Interface review of a minibinder designed against MraZ

Target, the transcriptional regulator MraZ from Alphaproteobacteria: MALFLSTFLNKIDKKGRVSVPATFRSALSNQHFQGIVLYPSLKHPSIEGSGMDRFEKIADGIDDLNPFSEVHDDFTKAIFGQAYQLQFDRDGRIIIPDSLLLHANIKEQMVFVGQGRTFQIWEPLKLKELEIDVLKRVRDKHTSLKIKISDFKDE

Starting design, an 88-residue minibinder: SNEELAALLRGILRRLFGDEFADIDDELFASFISSMPEDVREVLARQLNGEFPDESGEGFSPEQAEALREIMSLRFARQFLEFLIARQ

The site on MraZ had two parts. A helical stretch, roughly Leu127 to Leu145, mixed charged and nonpolar side chains and met the binder's fourth helix, along with binder Phe17 and Glu20. A surface of strands and loops around target Thr7, Phe8 and Leu9 met the start of that helix, the preceding loop and helix 3.

All structures and outcomes here were computed by structure prediction, and binding was never measured. Each mutant was compared with the parent sequence, meaning the best design at that point.

1. Leu74Glu with Phe76Met made the modelled interaction much weaker, and the mutant could not be placed reliably on MraZ. Both positions lay in helix 4, where Leu74 had rested against target Glu131 and Ile132 while Phe76 made no lasting contact. An acid beside Glu131 may have been unfavorable, although its effect could not be separated from that of Met76.

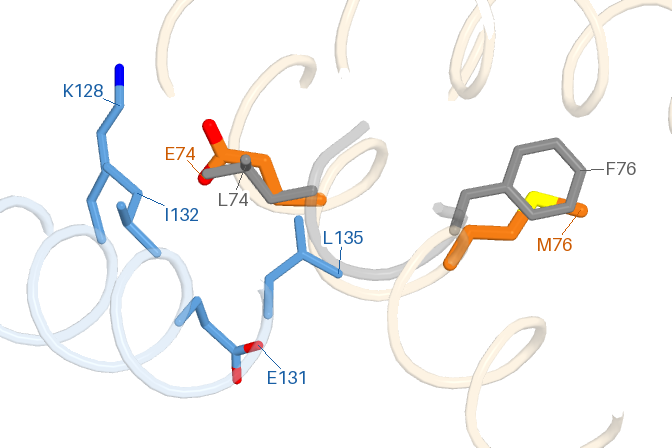
Leu74Glu and Phe76Met, with old side chains in gray, new ones in orange, and target Lys128, Glu131, Ile132 and Leu135 in blue. In every panel, a dashed line is a polar contact in that particular model; some don't hold up in repeat predictions, and the text doesn't count them.

2. The mutant carrying the loop changes Phe21Leu and Gln88Met was expected to be a weaker binder. Leu21 settled against target His142 and Met88 against Leu145, residues their predecessors had only grazed, and binder Glu20 gained a backbone hydrogen bond to target Lys146. However, binder Leu81 lost target Arg139 and binder Leu84 lost His142, so the local gains may have come at the expense of helix 4.

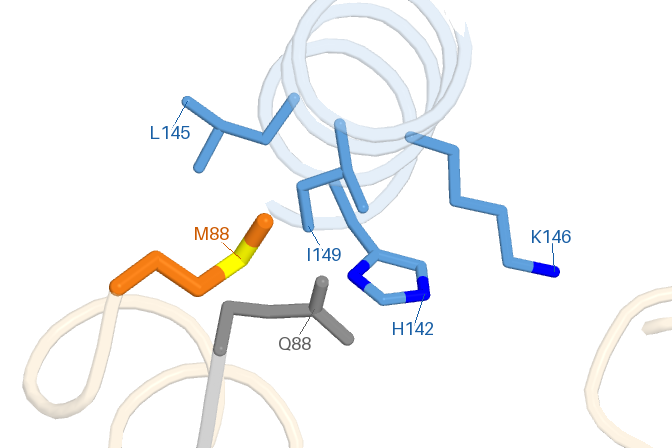
Gln88Met with target His142, Leu145, Lys146 and Ile149.

3. Arg78Thr, in helix 4, left the modelled interaction about the same. The arginine had formed a salt bridge with target Glu131 and lain against Val134 and Val138, whereas threonine kept only Val138. Elsewhere, binder Phe60 gained target Asn10 and Lys11, and binder Ile85 lost Val138. The salt bridge appeared dispensable, perhaps because binder Arg75 also paired with Glu131. The change was not kept.

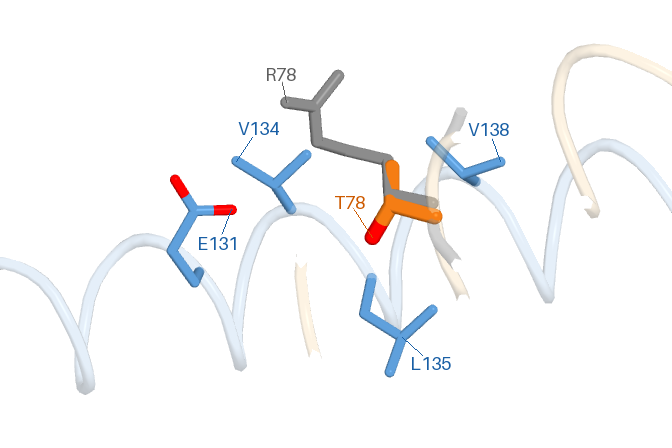
Arg78Thr with target Glu131, Val134, Leu135 and Val138.

4. With Arg75Thr and Leu81Asp, both in helix 4, the design was expected to be a far weaker binder, and no dependable complex emerged. Arg75 had been salt-bridged to target Glu131, and Leu81 had covered Val138 and Arg139. Threonine could not supply the positive charge, and aspartate would sit poorly against a valine, so either change could have done the damage.

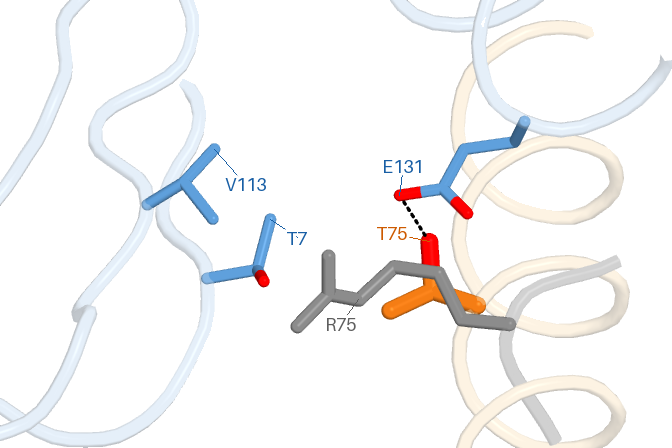
Arg75Thr with target Thr7, Val113 and Glu131.

5. Leu16Arg and Glu70Gln together weakened the modelled interaction greatly, leaving the binder's position uncertain. Leu16, in helix 1, had only brushed target Leu135, while Glu70, in helix 4, had formed a salt bridge with target Lys128. Neutral glutamine gave up that pairing, and arginine in place of a leucine might have disturbed the binder's own packing.

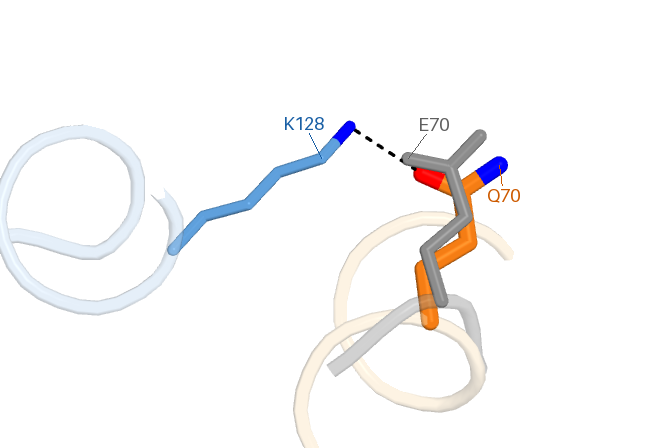
Glu70Gln with target Lys128.

6. Phe21Glu with Glu70Met was expected to give a much weaker binder, and no convincing bound arrangement was found. Methionine could not replace the salt bridge to target Lys128. Phe21 had made only glancing contact with target His142, so any harm from a charge there may have arisen within the binder. Neither change was tested alone.

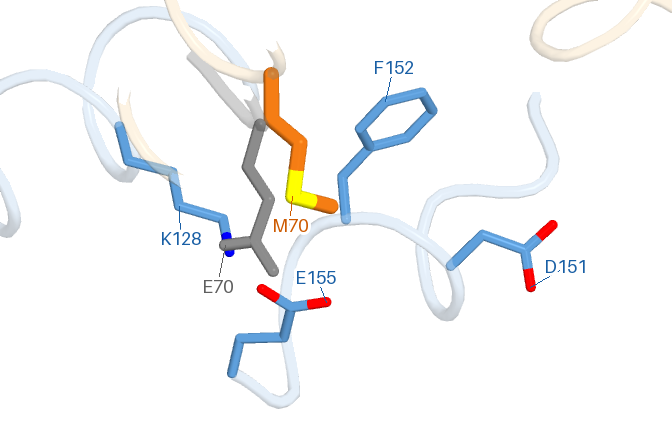
Glu70Met with target Lys128, Asp151, Phe152 and Glu155.

7. After Phe17Glu and Leu74Asp, the modelled interaction became far weaker and the docking unreliable. Phe17, in helix 1, had lain against target Leu135 and Arg139, and Leu74 against Glu131 and Ile132. Both changes put acids where nonpolar side chains had covered the target helix, and the cost of stripping water from those charges offered a likely explanation.

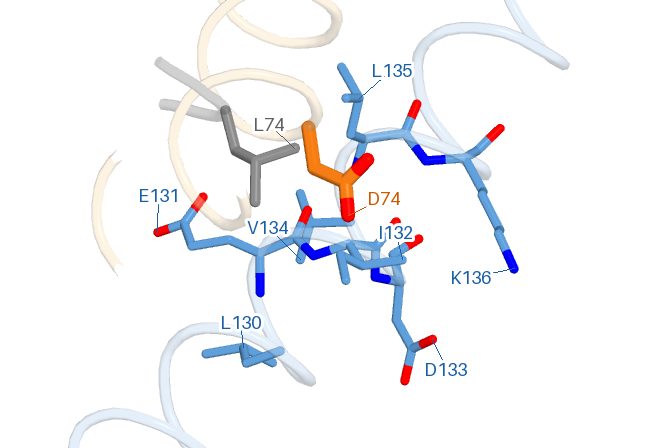
Leu74Asp, with the mutant laid onto the earlier design's pose, beside target residues including Glu131, Ile132 and Leu135.

8. Pro53Gln, in the loop before helix 4, made no appreciable difference to the modelled interaction. Proline had sat against target Phe8, which glutamine scarcely reached. Proline rings often pair well with aromatic rings, but this particular contact seemed to contribute little. The parent sequence kept Pro53.

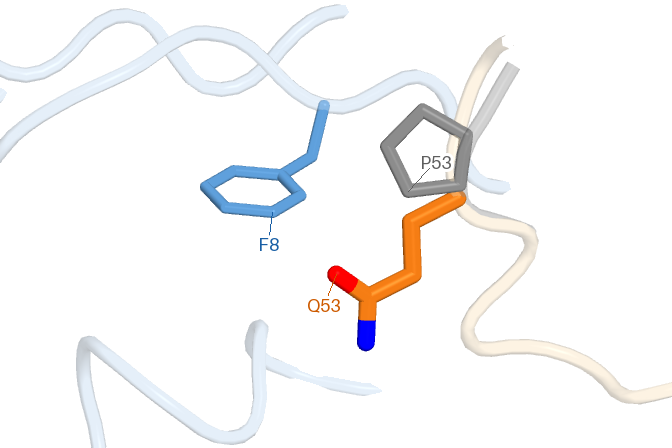
Pro53Gln with target Phe8.

9. The Leu68Ile mutant was expected to bind about as well as the parent sequence. From helix 4, isoleucine preserved the contact with target Leu9 and added Val111, while binder Glu20 gained a hydrogen bond to target Thr143. Rearranging the same nonpolar volume thus added contacts without a clear benefit, and the starting design remained the parent sequence.

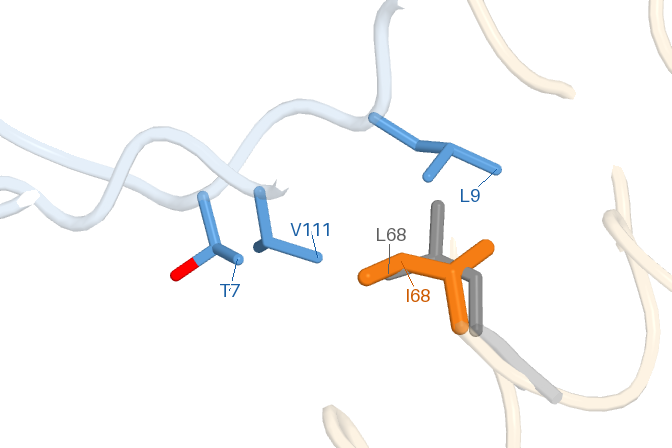
Leu68Ile with target Thr7, Leu9 and Val111.

10. Glu55Lys with Leu81Val left the modelled interaction essentially unchanged. In the loop, Glu55 had touched target Pro21 and hydrogen-bonded to the backbone of Ala22, whereas lysine merely skimmed Ala22. Val81 kept target Val138 and traded Arg139 for His142. Binder Ala77 also reached target Leu135, and Glu20 bonded to target Thr143. Gains and losses may have cancelled, and neither change was carried forward.

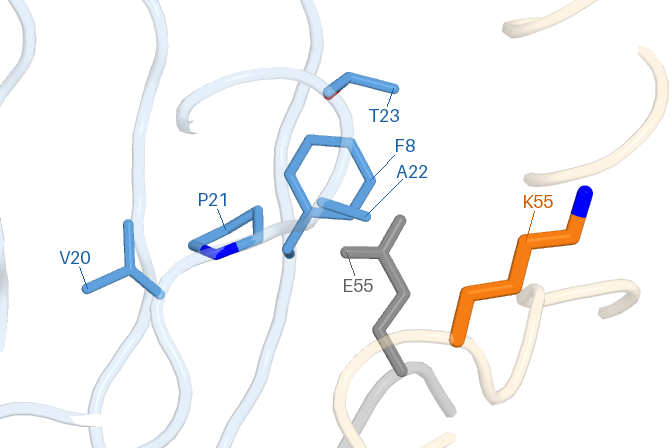
Glu55Lys with target Phe8, Val20, Pro21, Ala22 and Thr23.

11. Asp39Glu with Leu81Ile made the modelled interaction stronger. Position 39, in helix 3, had no persistent target contact before or after. Ile81 held both target Val138 and Arg139 while adding His142, and the bond from binder Glu20 to target Thr143 appeared again. Isoleucine thus combined the contacts of leucine and valine, a plausible source of the gain, though Glu39 could have helped indirectly. This mutant became the parent sequence.

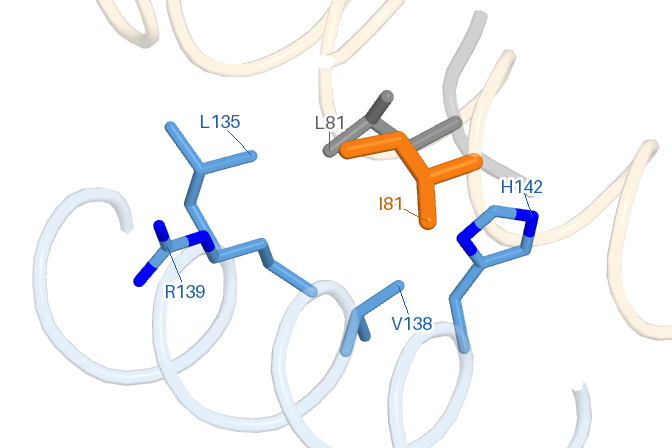
Leu81Ile with target Leu135, Val138, Arg139 and His142.

12. The mutant with Phe17Tyr and Leu74His was expected to be a much weaker binder, and its placement on MraZ could not be trusted. Both changes brought polar groups to packing positions, 17 against target Leu135 and Arg139, and 74 against Glu131 and Ile132. Neither introduced an acid, which suggested that shape or polarity could be enough to upset this surface.

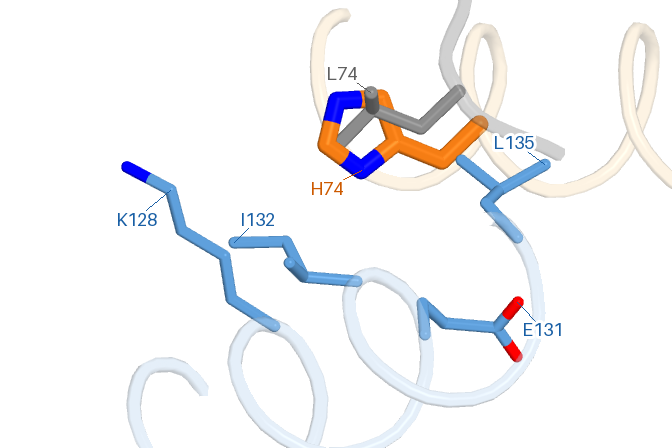
Leu74His with target Lys128, Glu131, Ile132 and Leu135.

13. Glu58Pro and Ala67Leu gave a design expected to be a stronger binder. In the loop, proline gave up a faint contact with target Lys11. In helix 4, leucine reached target Pro124 and Leu125, which alanine had left uncovered. Binder Gln64 gained a hydrogen bond to target Gln109, while some packing on target Leu9, Lys128 and Ile149 was lost. The new nonpolar contact may have driven the gain, but proline could also have stiffened the loop. Both changes entered the parent sequence.

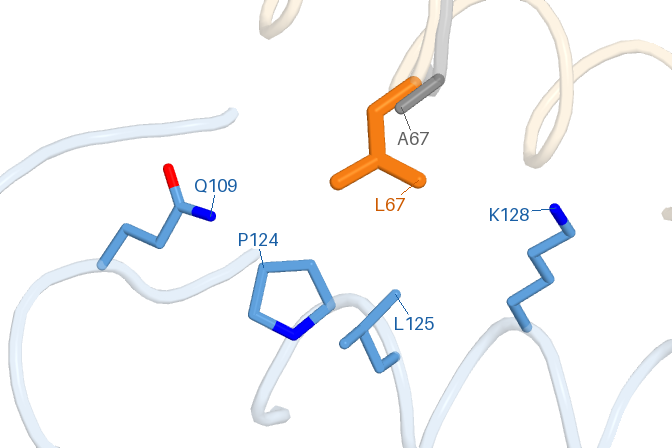
Ala67Leu with target Gln109, Pro124, Leu125 and Lys128.

14. With Phe17Tyr and Met72Tyr, the modelled interaction got weaker. Tyr17 kept target Arg139 but lost Leu135. Tyr72, in helix 4, lay against target Thr7 as methionine had and added hydrogen bonds to its side chain and backbone. Some packing appeared elsewhere, but hydrogen bonds to target Thr143 and Lys11 disappeared, as did a contact with Leu5. The new bonds apparently did not offset the losses, and both tyrosines were dropped.

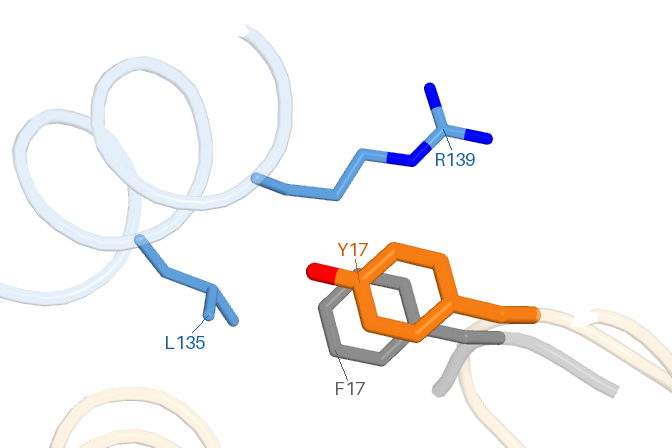
Phe17Tyr with target Leu135 and Arg139.

15. Leu68Phe strengthened the modelled interaction. Where leucine had touched only target Leu9, the ring spread across Thr7, Phe8, Leu9 and Val111, although binder Gln64 lost its hydrogen bond to target Gln109. Here the gain could be assigned to a single change. Since isoleucine had been neutral in an earlier parent sequence, this strand surface seemed to reward a larger, flatter side chain. Phe68 was carried forward.

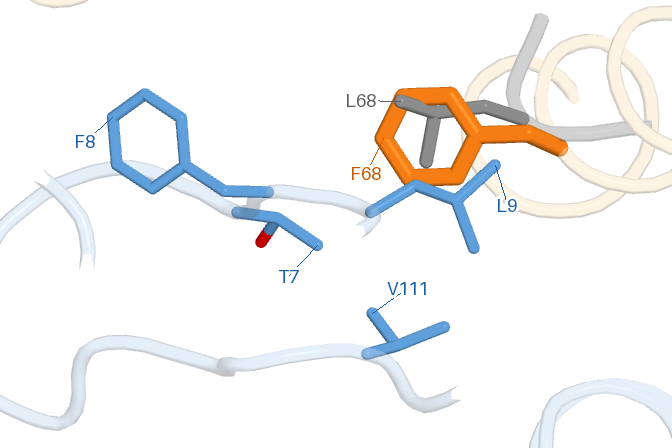
Leu68Phe with target Thr7, Phe8, Leu9 and Val111.

16. The Gln47Leu mutant was expected to be a far weaker binder. Gln47, in helix 3, had hydrogen-bonded to the backbone of target Thr7. Leucine could not do so and found no stable contact in its place. The binder shifted, and its Val40, Val43 and Phe68 parted from target Leu5, Phe8 and Val111, respectively. The glutamine therefore probably held this side of the binder in register, and it was retained.

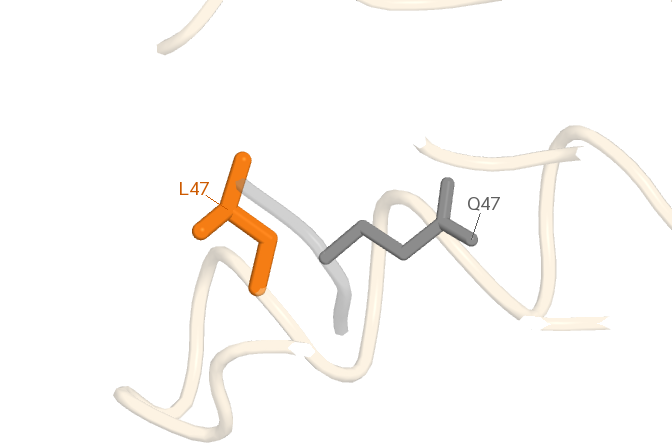
Gln47Leu, with the old binder laid onto the new pose and no target residue close enough to be drawn.

17. Glu70Lys with Leu74Glu made the modelled interaction weaker. The salt bridge to target Lys128 passed from position 70 to Glu74, which left Glu131 and Ile132 and touched Leu135 instead. Binder Pro58 and Arg78 gained some packing. The replacement salt bridge may explain why a defined complex survived here, unlike in the earlier Leu74Glu mutant, although the surrounding sequence also differed. The parent sequence stood.

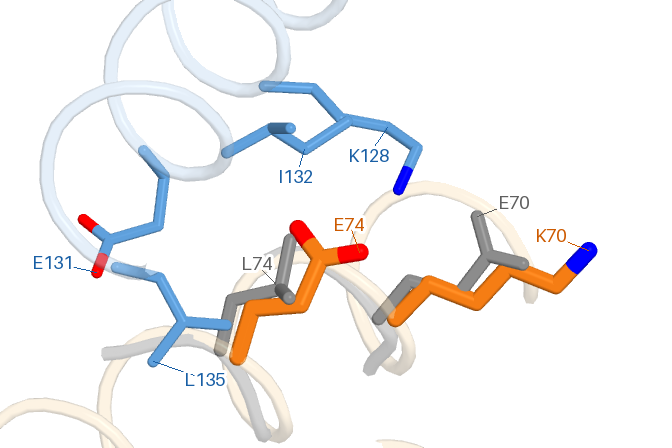
Leu74Glu and Glu70Lys with target Lys128, Glu131, Ile132 and Leu135.

The best design was mutant 15, which carried Asp39Glu, Glu58Pro, Ala67Leu, Leu68Phe and Leu81Ile. It had a confidently predicted interface and was expected to be a far stronger binder than the starting design.

Final sequence: SNEELAALLRGILRRLFGDEFADIDDELFASFISSMPEEVREVLARQLNGEFPDESGPGFSPEQAELFREIMSLRFARQFIEFLIARQ

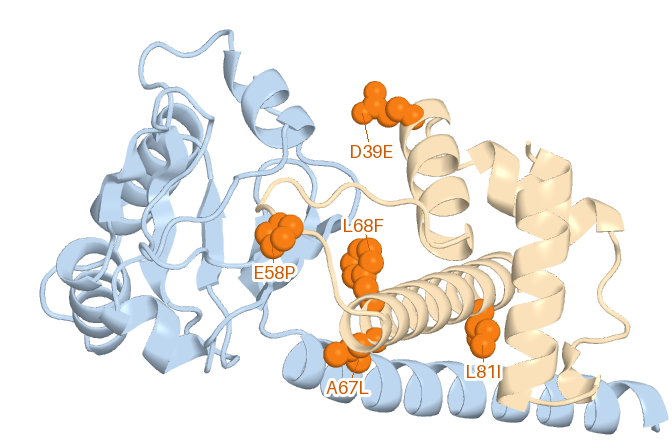
The whole final complex, with MraZ in pale blue, the binder in pale orange and the side chains that differ from the start as orange spheres.

Against MraZ, the predictions favored a binder whose fourth helix laid well-fitted nonpolar side chains across both parts of the site. The clearest evidence was for phenylalanine at binder position 68, over target Leu9 and Val111, and for a hydrogen-bonding glutamine at 47, reaching the backbone of target Thr7 from helix 3. Leucine at 67, on target Pro124 and Leu125, and isoleucine at 81, on Val138, Arg139 and His142, were also favored, though each arrived with a second change.

The predictions further favored keeping binder Phe17 and Leu74 as nonpolar cover for the target helix, with Glu70 and Arg75 matching the charges of target Lys128 and Glu131. Every mutant that altered these binder residues fared worse, but always with paired changes, so their individual importance remained uncertain. Binder positions 53, 55 and 78 tolerated the replacements tried. The choices to avoid were acidic or more polar side chains at 17 and 74, an acid at 81, and a nonpolar residue in place of the hydrogen bond at 47. Added contacts alone were a poor guide, particularly when established ones were lost elsewhere.